# Mutating a minibinder against a Bdellovibrionales DUF4878 protein

A leucine on one of the target's helices lay where two helices of the starting binder converged. Beyond it, the site stretched across polar strands to a proline and a long loop near the end of the chain. The target was a DUF4878 domain-containing protein from a Bdellovibrionales bacterium, and the binder was a helical miniprotein of 93 residues.

Target sequence: MKTKIVVLTLVLFLGSSCNRFSVTHKGKAPDEVVKSFVELSATSKDLSDRRRLADFCAGELRRAFERMTDEAFKLSYTTSQLNIKEFSVVSSAIVERQATVRYRVVVENGTGTDPTLEINEREVELTENRGAWFLENIRPYGSDQIAFTHGMIF

Starting binder: DPMLEEAKRLADEIIEKQKLSKKAAEFVRRIVEGQAGTIDVKESDEQLGELIEELAKHPKNDEDKKLNYRFLRLLDQYWLREWKKAQERKRQQ

Backbone model:
Amino acid sequence: MKTKIVVLTLVLFLGSSCNRFSVTHKGKAPDEVVKSFVELSATSKDLSDRRRLADFCAGELRRAFERMTDEAFKLSYTTSQLNIKEFSVVSSAIVERQATVRYRVVVENGTGTDPTLEINEREVELTENRGAWFLENIRPYGSDQIAFTHGMIF
Amino acid sequence: DPMLEEAKRLADEIIEKQKLSKKAAEFVRRIVEGQAGTIDVKESDEQLGELIEELAKHPKNDEDKKLNYRFLRLLDQYWLREWKKAQERKRQQ
């Protein structure tokens, strides 16, 4: 009597997705992407975070991160002792593949002798690409002009 | 106005210690002299980027880096405050 043993080959897909997909937050709403960007910018520790920040961005904002020198990024993003105390979305609107998010963030700035509170109110323009939202511009809330702060984003 | 007084004091210190270019020093002085609303927003952002690059190049210890960062945060907050006041005055006309 011959017993045939069927060998089940379990193929484990060890999908090594790059960290960029987790940072870009595919499938996230525009306001969720903005929050993640602000949190990363406030907690940046070294030069590798510049690419992570740039991967949230498109257009002129992405180019600003890419043109920034290593020294400027380190001064602007890795020197900070910012602690986010509050993040609130004032409004979020989507029209086709464009979005506008208005937010308010309260940060504690521990640089110097006494901590201070900073309140930043910004308006973000985003574009959708392949199921992910990307920041294209950040400007002062209530502005009638497009602007972004080179190197001092949040 | 305590924010303005601190901004002016730090501006004088930073211009001298970091040996800012004439262009960067003029930009800083225009801001702390209350002229933020007279500068186009895109121009202001470009000049701030150039200022950051200048402050990042100079020989620094950790104290100077923290001073330069503190100054940049203060300058940006003061600029934004004065720019918003200028926009509000335009709306009320």
């Amino acid at each position: 009597m011959k017993t045939k043993i069927v060998v089940l080959t379990l193929v484990l897909f060890l999908g090594s997705s790059c960290n960029r997909f987790s940072v870009t937050h595919k499938g996230k709403a525009p306001d969720e992407v903005v929050k993640s960007f602000v949190e990363l910018s406030a907690t940046s520790k070294d030069l590798s975070d510049r690419r992570r920040l740039a991967d949230f961005c498109a257009g002129e904002l992405r180019r600003a991160f890419e043109r920034m020198t290593d020294e400027a990024f380190k001064l602007s993003y890795t020197t900070s002792q910012l602690n986010i105390k509050e993040f609130s979305v004032v409004s979020s609107a989507i029209v086709e593949r464009q979005a506008t998010v208005r937010y308010r963030v309260v940060v504690e700035n521990g640089t110097g002798t006494d901590p201070t509170l900073e309140i930043n109110e910004r308006e973000v323009e985003l574009t959708e690409n392949r199921g992910a939202w990307f920041l294209e511009n950040i400007r002062p809330y209530g502005s009638d002009q497009i602007a972004f702060t080179h190197g001092m984003i949040f | 106005d305590p924010m303005l007084e601190e901004a002016k004091r730090l501006a004088d210190e930073i211009i001298e210690k970091q040996k800012l270019s004439k262009k960067a020093a003029e930009f800083v002085r225009r801001i702390v002299e209350g002229q933020a609303g007279t500068i186009d927003v895109k121009e202001s952002d470009e000049q701030l980027g150039e200022l950051i690059e200048e402050l990042a190049k100079h020989p620094k210890n950790d104290e100077d880096k923290k001073l330069n960062y503190r100054f940049l945060r203060l300058l940006d907050q003061y600029w934004l405050r004065e720019w918003k006041k200028a926009q509000e005055r335009k709306r009320q006309q």

Every structure and binding outcome here was computed, not measured. A script chose the mutations, and each design was built on and compared with the baseline, the best design up to that point.

## Glutamate in place of Asp62, asparagine in place of Tyr69

On the binder's fourth helix, Asp62 had no steady target contact, while Tyr69 lay against the target's Leu75, Ser76, Thr79 and Ser80. Together, the mutations increased predicted affinity, and this design became the baseline.

Asn69 hydrogen-bonded to the target's Ser80 and Leu75 backbone, and binder Arg70 gained bonds to the backbone of target Asn109 and Thr111. A small amide may have suited this polar patch better than a bulky ring, although Glu62, still without steady contact, could have contributed.

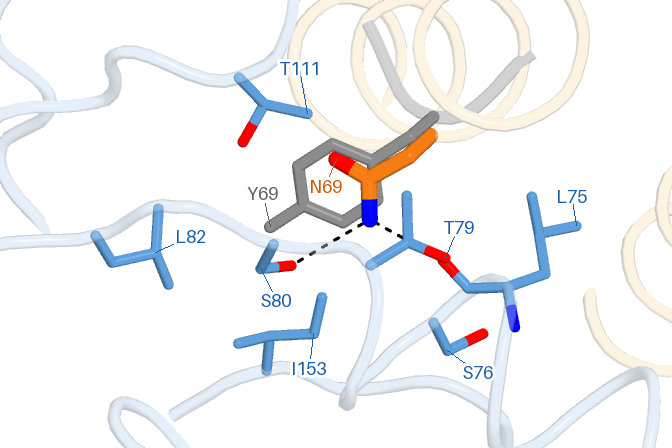
Asparagine in place of Tyr69 near target Leu75, Thr79 and Ser80, with the old side chain gray, the new one orange and target residues blue. The close-ups each come from a single predicted structure, whose polar contacts are dashed; the text goes by what most predictions agree on, which may be fewer bonds.

## Asparagine in place of Asp76

Asp76, also on the fourth helix, formed a salt bridge with the target's Arg122. With asparagine there, predicted binding stayed put, and so did the baseline.

The neutral amide only grazed target Arg122 and Met152. The bridge apparently added little, as can happen when charges pair about as well with water.

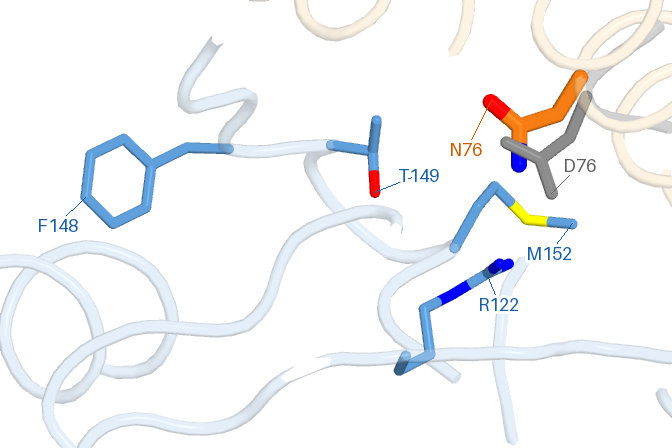
Asparagine in place of Asp76, beside target Arg122 and Met152.

## Isoleucine in place of Arg73, valine in place of Asp76

Binder Arg73 rested on the target's Leu82 and paired with its Glu118, while Asp76 paired with its Arg122. Modeling suggested that the double mutant lost a great deal of affinity, and it was dropped.

Ile73 touched target Leu82 and Asn109, and Val76 touched Met152, but both salt bridges were gone. Since the bridge at 76 had seemed dispensable, losing Arg73 was the likelier cause. Two beta-branched residues might also have weakened the helix.

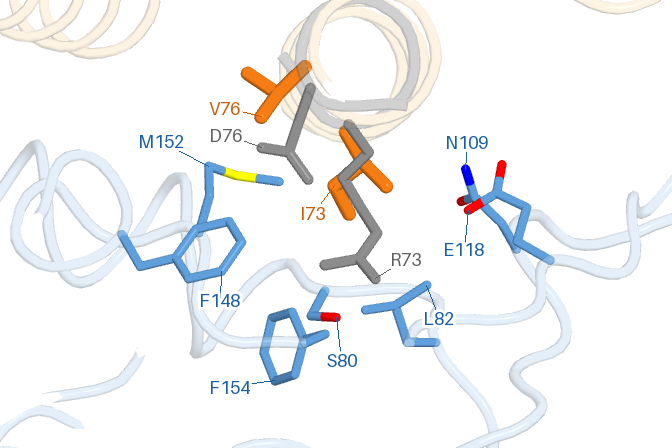
Isoleucine in place of Arg73 and valine in place of Asp76, with target Leu82, Glu118 and Met152.

## Tryptophan in place of Lys65

Lys65, early in the binder's fourth helix, leaned on the target's Thr79. Predicted affinity with tryptophan stood above that of the baseline, and the mutation was carried forward.

Trp65 settled against Glu71, Lys74 and Leu75 on the target helix. Its broad ring probably buried the leucine together with the hydrocarbon stems of the charged neighbors. Farther off, binder Asp40 and Val41 gained hydrogen bonds to target Gln145.

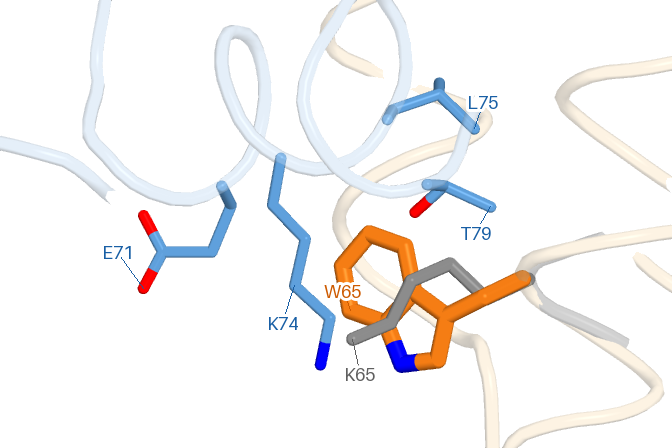
Tryptophan in place of Lys65, with target Glu71, Lys74, Leu75 and Thr79.

## Methionine in place of Leu48, asparagine in place of Asp76

Leu48, on the binder's third helix, just brushed the target's His150 and Gly151, and Asp76 still paired with target Arg122. These mutations did not appreciably alter predicted affinity, and the baseline stood.

Met48 made no steady contact, and Asn76 again gave up the bridge. Neither position seemed to bear much load.

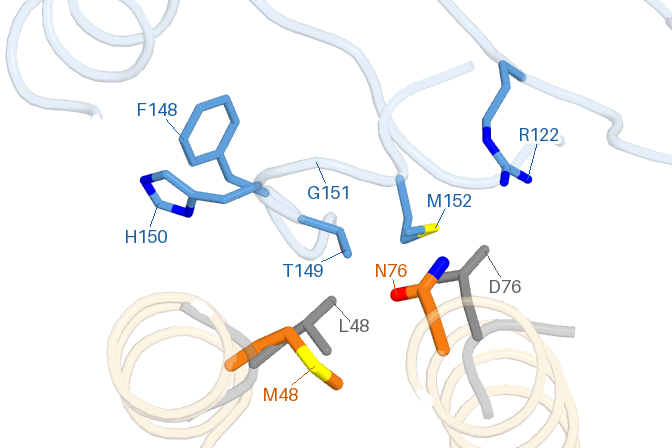
Methionine in place of Leu48 and asparagine in place of Asp76, near target Arg122, His150 and Gly151.

## Valine in place of Leu80, serine in place of Trp83

Late in the fourth helix, Leu80 and Trp83 both sat against the target's Pro140, with Trp83 also covering its Ser143. With both shrunk, computed binding held about steady, and neither mutation was kept.

Val80 touched target Pro140 and Ile146, Ser83 hydrogen-bonded to target Ser143, and binder Lys84 bonded to the backbone of target Tyr141. These contacts may have offset the missing ring.

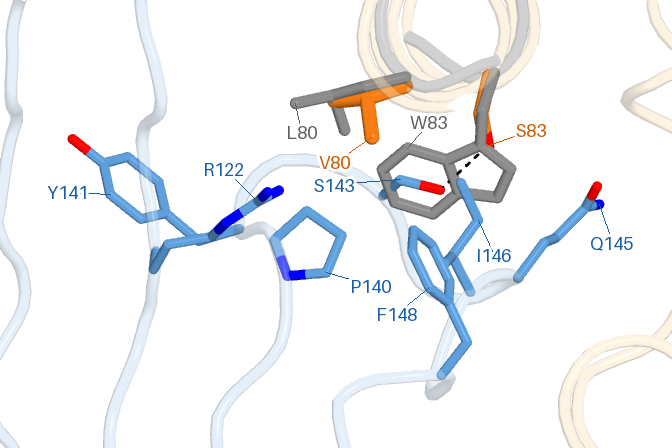
Valine in place of Leu80 and serine in place of Trp83, near target Pro140, Ser143 and Ile146.

## Methionine in place of Leu55 and of Trp83

Leu55, on the third helix, made glancing contact with the target's Leu75, while Trp83 lay over its Pro140 and Ser143. In the model, the binder retained its affinity, leaving the baseline unchanged.

Met55 stayed as marginal as the leucine, and Met83 scarcely reached target Pro140. With no replacement hydrogen bond at 83 this time, the simpler reading was that Trp83 contributed little.

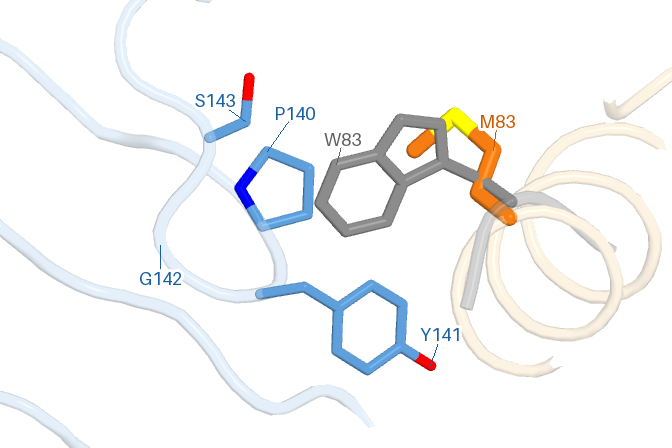
Methionine in place of Trp83, beside target Pro140 and Ser143.

## Methionine in place of Gln35, asparagine in place of Asp76

Gln35, on the binder's second helix, had no steady target contact, and Asp76 held its bridge to target Arg122. Predicted affinity for this pair came out above the baseline's, and both mutations were carried forward.

Met35 made no steady contact either, and Asn76 only skimmed target Arg122 and Met152. Binder Arg70 gained a hydrogen bond to target Asn109. Asn76 had been neutral before, which hinted at an indirect effect of Met35, but the contacts did not explain the gain.

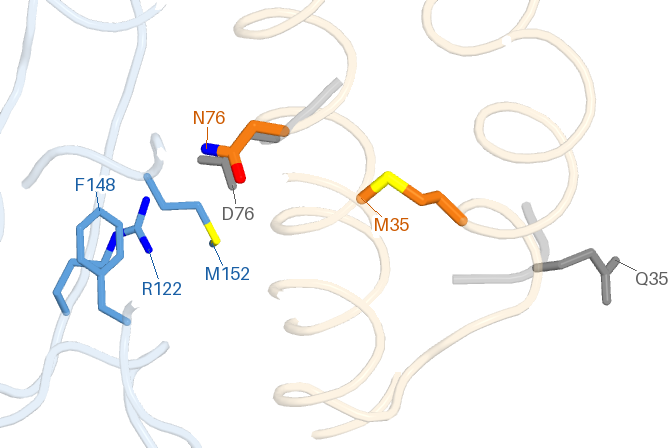
Methionine in place of Gln35 and asparagine in place of Asp76, with target Arg122, Phe148 and Met152.

## Aspartate in place of Glu62, lysine in place of Arg73

Binder Glu62 lightly touched the target's Lys74, and Arg73 engaged its Leu82 and Glu118. The two mutations sharply decreased predicted affinity and were discarded.

Asp62 had no steady contact. Lys73 kept the positive charge but formed no bridge, and neighboring binder residues lost contacts with target Asn109, Thr111 and Gly112. Arginine's reach and flat guanidinium group probably mattered, though the mutation at 62 could have shared the blame.

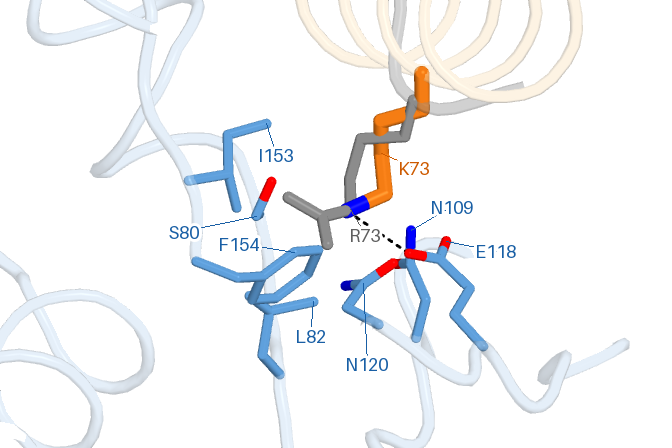
Lysine in place of Arg73, with target Leu82, Asn109 and Glu118.

## Aspartate in place of Asn76

Binder Asn76 was in faint contact with the target's Arg122 and Met152. When aspartate returned, predicted binding stayed about the same, so the baseline kept asparagine.

The bridge to target Arg122 re-formed, while binder Arg70 lost its extra bond to target Asn109. Acid and amide seemed interchangeable here, which again pointed to Met35 for the earlier gain.

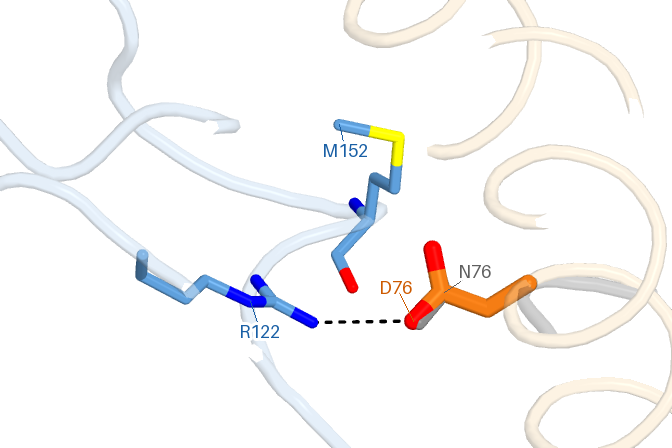
Aspartate in place of Asn76, beside target Arg122 and Met152.

## Alanine in place of Leu55, phenylalanine in place of Trp65

Binder Leu55 grazed the target's Leu75, and Trp65 covered its Glu71, Lys74 and Leu75. Modeling suggested a large loss of affinity, and the design was set aside.

No reliable bound arrangement emerged, so there were no new contacts to read. The smaller ring may have covered too little, or alanine may have left a cavity between the binder's helices.

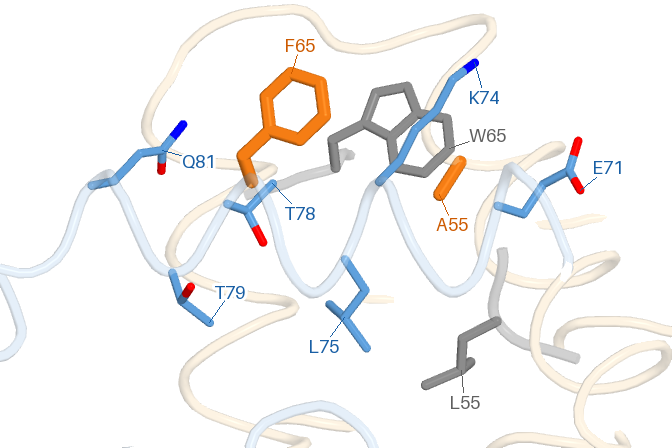
Alanine in place of Leu55 and phenylalanine in place of Trp65, near target Glu71, Lys74 and Leu75.

## Glutamine in place of Lys42, tryptophan in place of Glu53

On the third helix, Lys42 rested against the target's Ile146, and Glu53 lightly met its Thr69 and Ala72. Predicted affinity after these mutations fell far below that of the baseline, which remained.

The model could not place this binder with confidence. Tryptophan might have crowded the target helix, but neither mutation was tested alone.

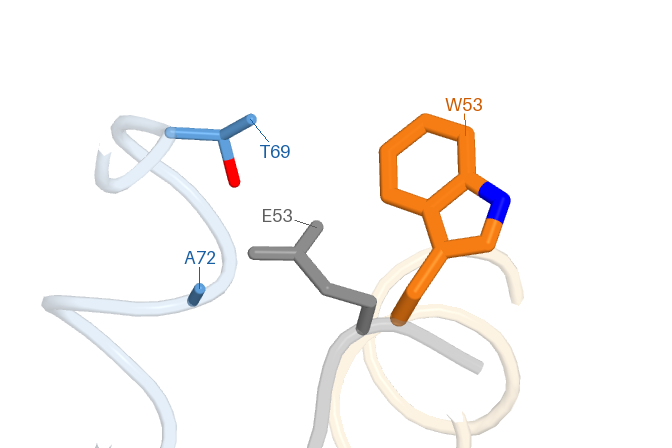
Tryptophan in place of Glu53 near target Thr69 and Ala72, with the variant laid onto the earlier design's pose.

## Glutamate in place of Asp45, glutamine in place of Asn69

Asp45, on the third helix, hydrogen-bonded to the side chain and backbone of target Thr149. Binder Asn69 bonded to the target's Ser80 and Leu75 backbone. Lengthening both by one carbon decreased predicted affinity, and the pair was rejected.

Glu45 lost the Thr149 bonds, shifting toward target Ala147 and His150. Gln69 kept the Ser80 bond but lost the one to Leu75. Either position may have needed the shorter reach.

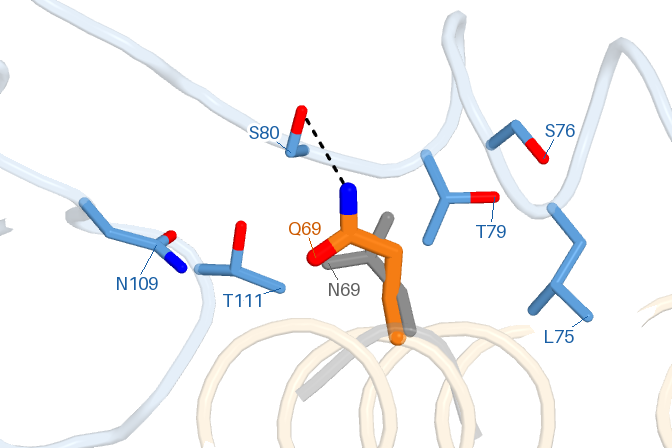
Glutamine in place of Asn69, with target Leu75, Thr79 and Ser80.

## Threonine in place of Asp45

Besides bonding to target Thr149, binder Asp45 nestled against Ile146 and Phe148 in the same loop. With threonine, expected binding barely moved, and aspartate stayed.

Thr45 bonded to the backbone of target Ala147 and lay against Phe148 and Thr149. A short polar side chain apparently sufficed, even without a charge.

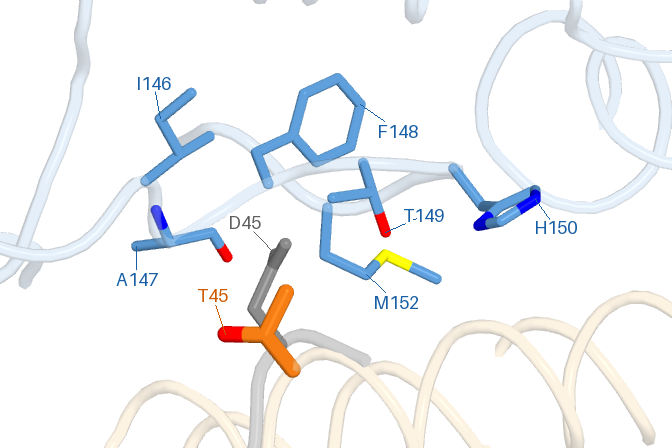
Threonine in place of Asp45, beside target Ala147, Phe148 and Thr149.

## Arginine in place of Lys84

Lys84, toward the end of the fourth helix, formed a salt bridge with the target's Glu121. The modeled binder retained its affinity with arginine, so the baseline held.

Arg84 made the same bridge, suggesting that either positive side chain could serve at this edge.

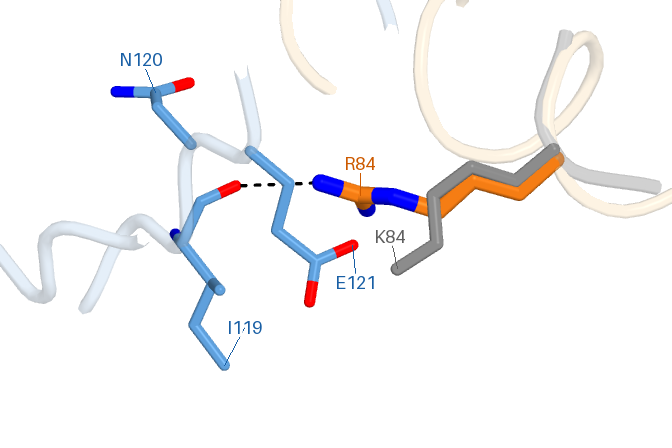
Arginine in place of Lys84, with target Ile119, Asn120 and Glu121.

## Asparagine in place of Ala56, glutamine in place of Lys66

Binder Ala56 fitted against the target's Glu71 and Leu75, and Lys66 lay along its Thr111 and Gly112. Computed affinity with both mutations stood far below the baseline's, and they were dropped.

The complex was too uncertain to yield contacts. A larger polar group at 56 plausibly fitted poorly against the leucine, though Gln66 could not be ruled out.

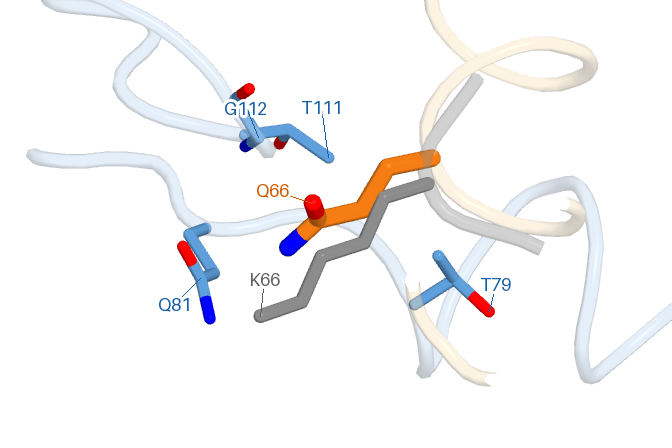
Glutamine in place of Lys66 near target Thr111 and Gly112, with the variant laid onto the earlier design's pose.

## Phenylalanine in place of Ile52, methionine in place of Glu62

Ile52, on the third helix, sat between the target's Ala72 and its His150 and Gly151, while binder Glu62 brushed target Lys74. These mutations greatly decreased predicted affinity and were not kept.

Phe52 touched target Ala72, Leu75, Ser76 and His150, and Met62 reached target Thr79. Elsewhere, the binder lost contacts with target Pro140, Phe148 and Thr111. The ring may have wedged the binder out of position, although Met62 could also have shifted it.

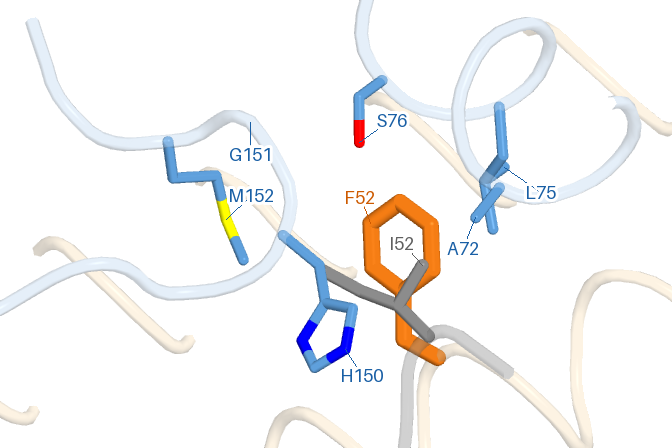
Phenylalanine in place of Ile52, with target Ala72, Leu75, Ser76 and His150.

## What this target wants from a binder

The best design overall carried Met35, Glu62, Trp65, Asn69 and Asn76. Its predicted binding was far better than the starting binder's, with a confidently modeled interface.

Final binder: DPMLEEAKRLADEIIEKQKLSKKAAEFVRRIVEGMAGTIDVKESDEQLGELIEELAKHPKNEEDWKLNNRFLRLLNQYWLREWKKAQERKRQQ

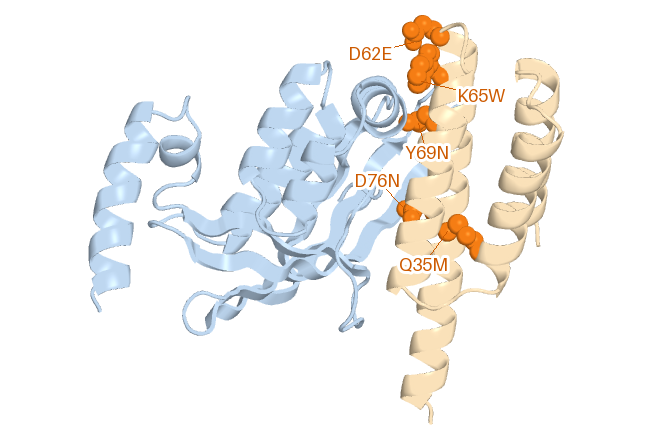
The final complex, with the target pale blue, the binder pale orange and side chains that differ from the start as orange spheres.

The predictions favored tryptophan at binder position 65, over the target's Glu71, Lys74 and Leu75, and this was the only gain from a lone mutation. Evidence from paired mutations supported a short amide at 69, bonding to target Ser80 and the Leu75 backbone, and arginine at 73, reaching target Glu118. Binder Arg70 added hydrogen bonds around target Asn109, and Met35 seemed to help for reasons that remained unclear.

Elsewhere there was latitude. Binder position 45 took aspartate or threonine, 76 aspartate or asparagine, and 84 lysine or arginine, while 80 and 83 tolerated smaller side chains.

The predictions argued against replacing Arg73, lengthening 45 and 69 together, shrinking 55 and 65 together, or adding bulk at 52, 53 or 56, where the binder met the target helix. Each of those warnings came from a double mutation, so the responsible residue remained an inference.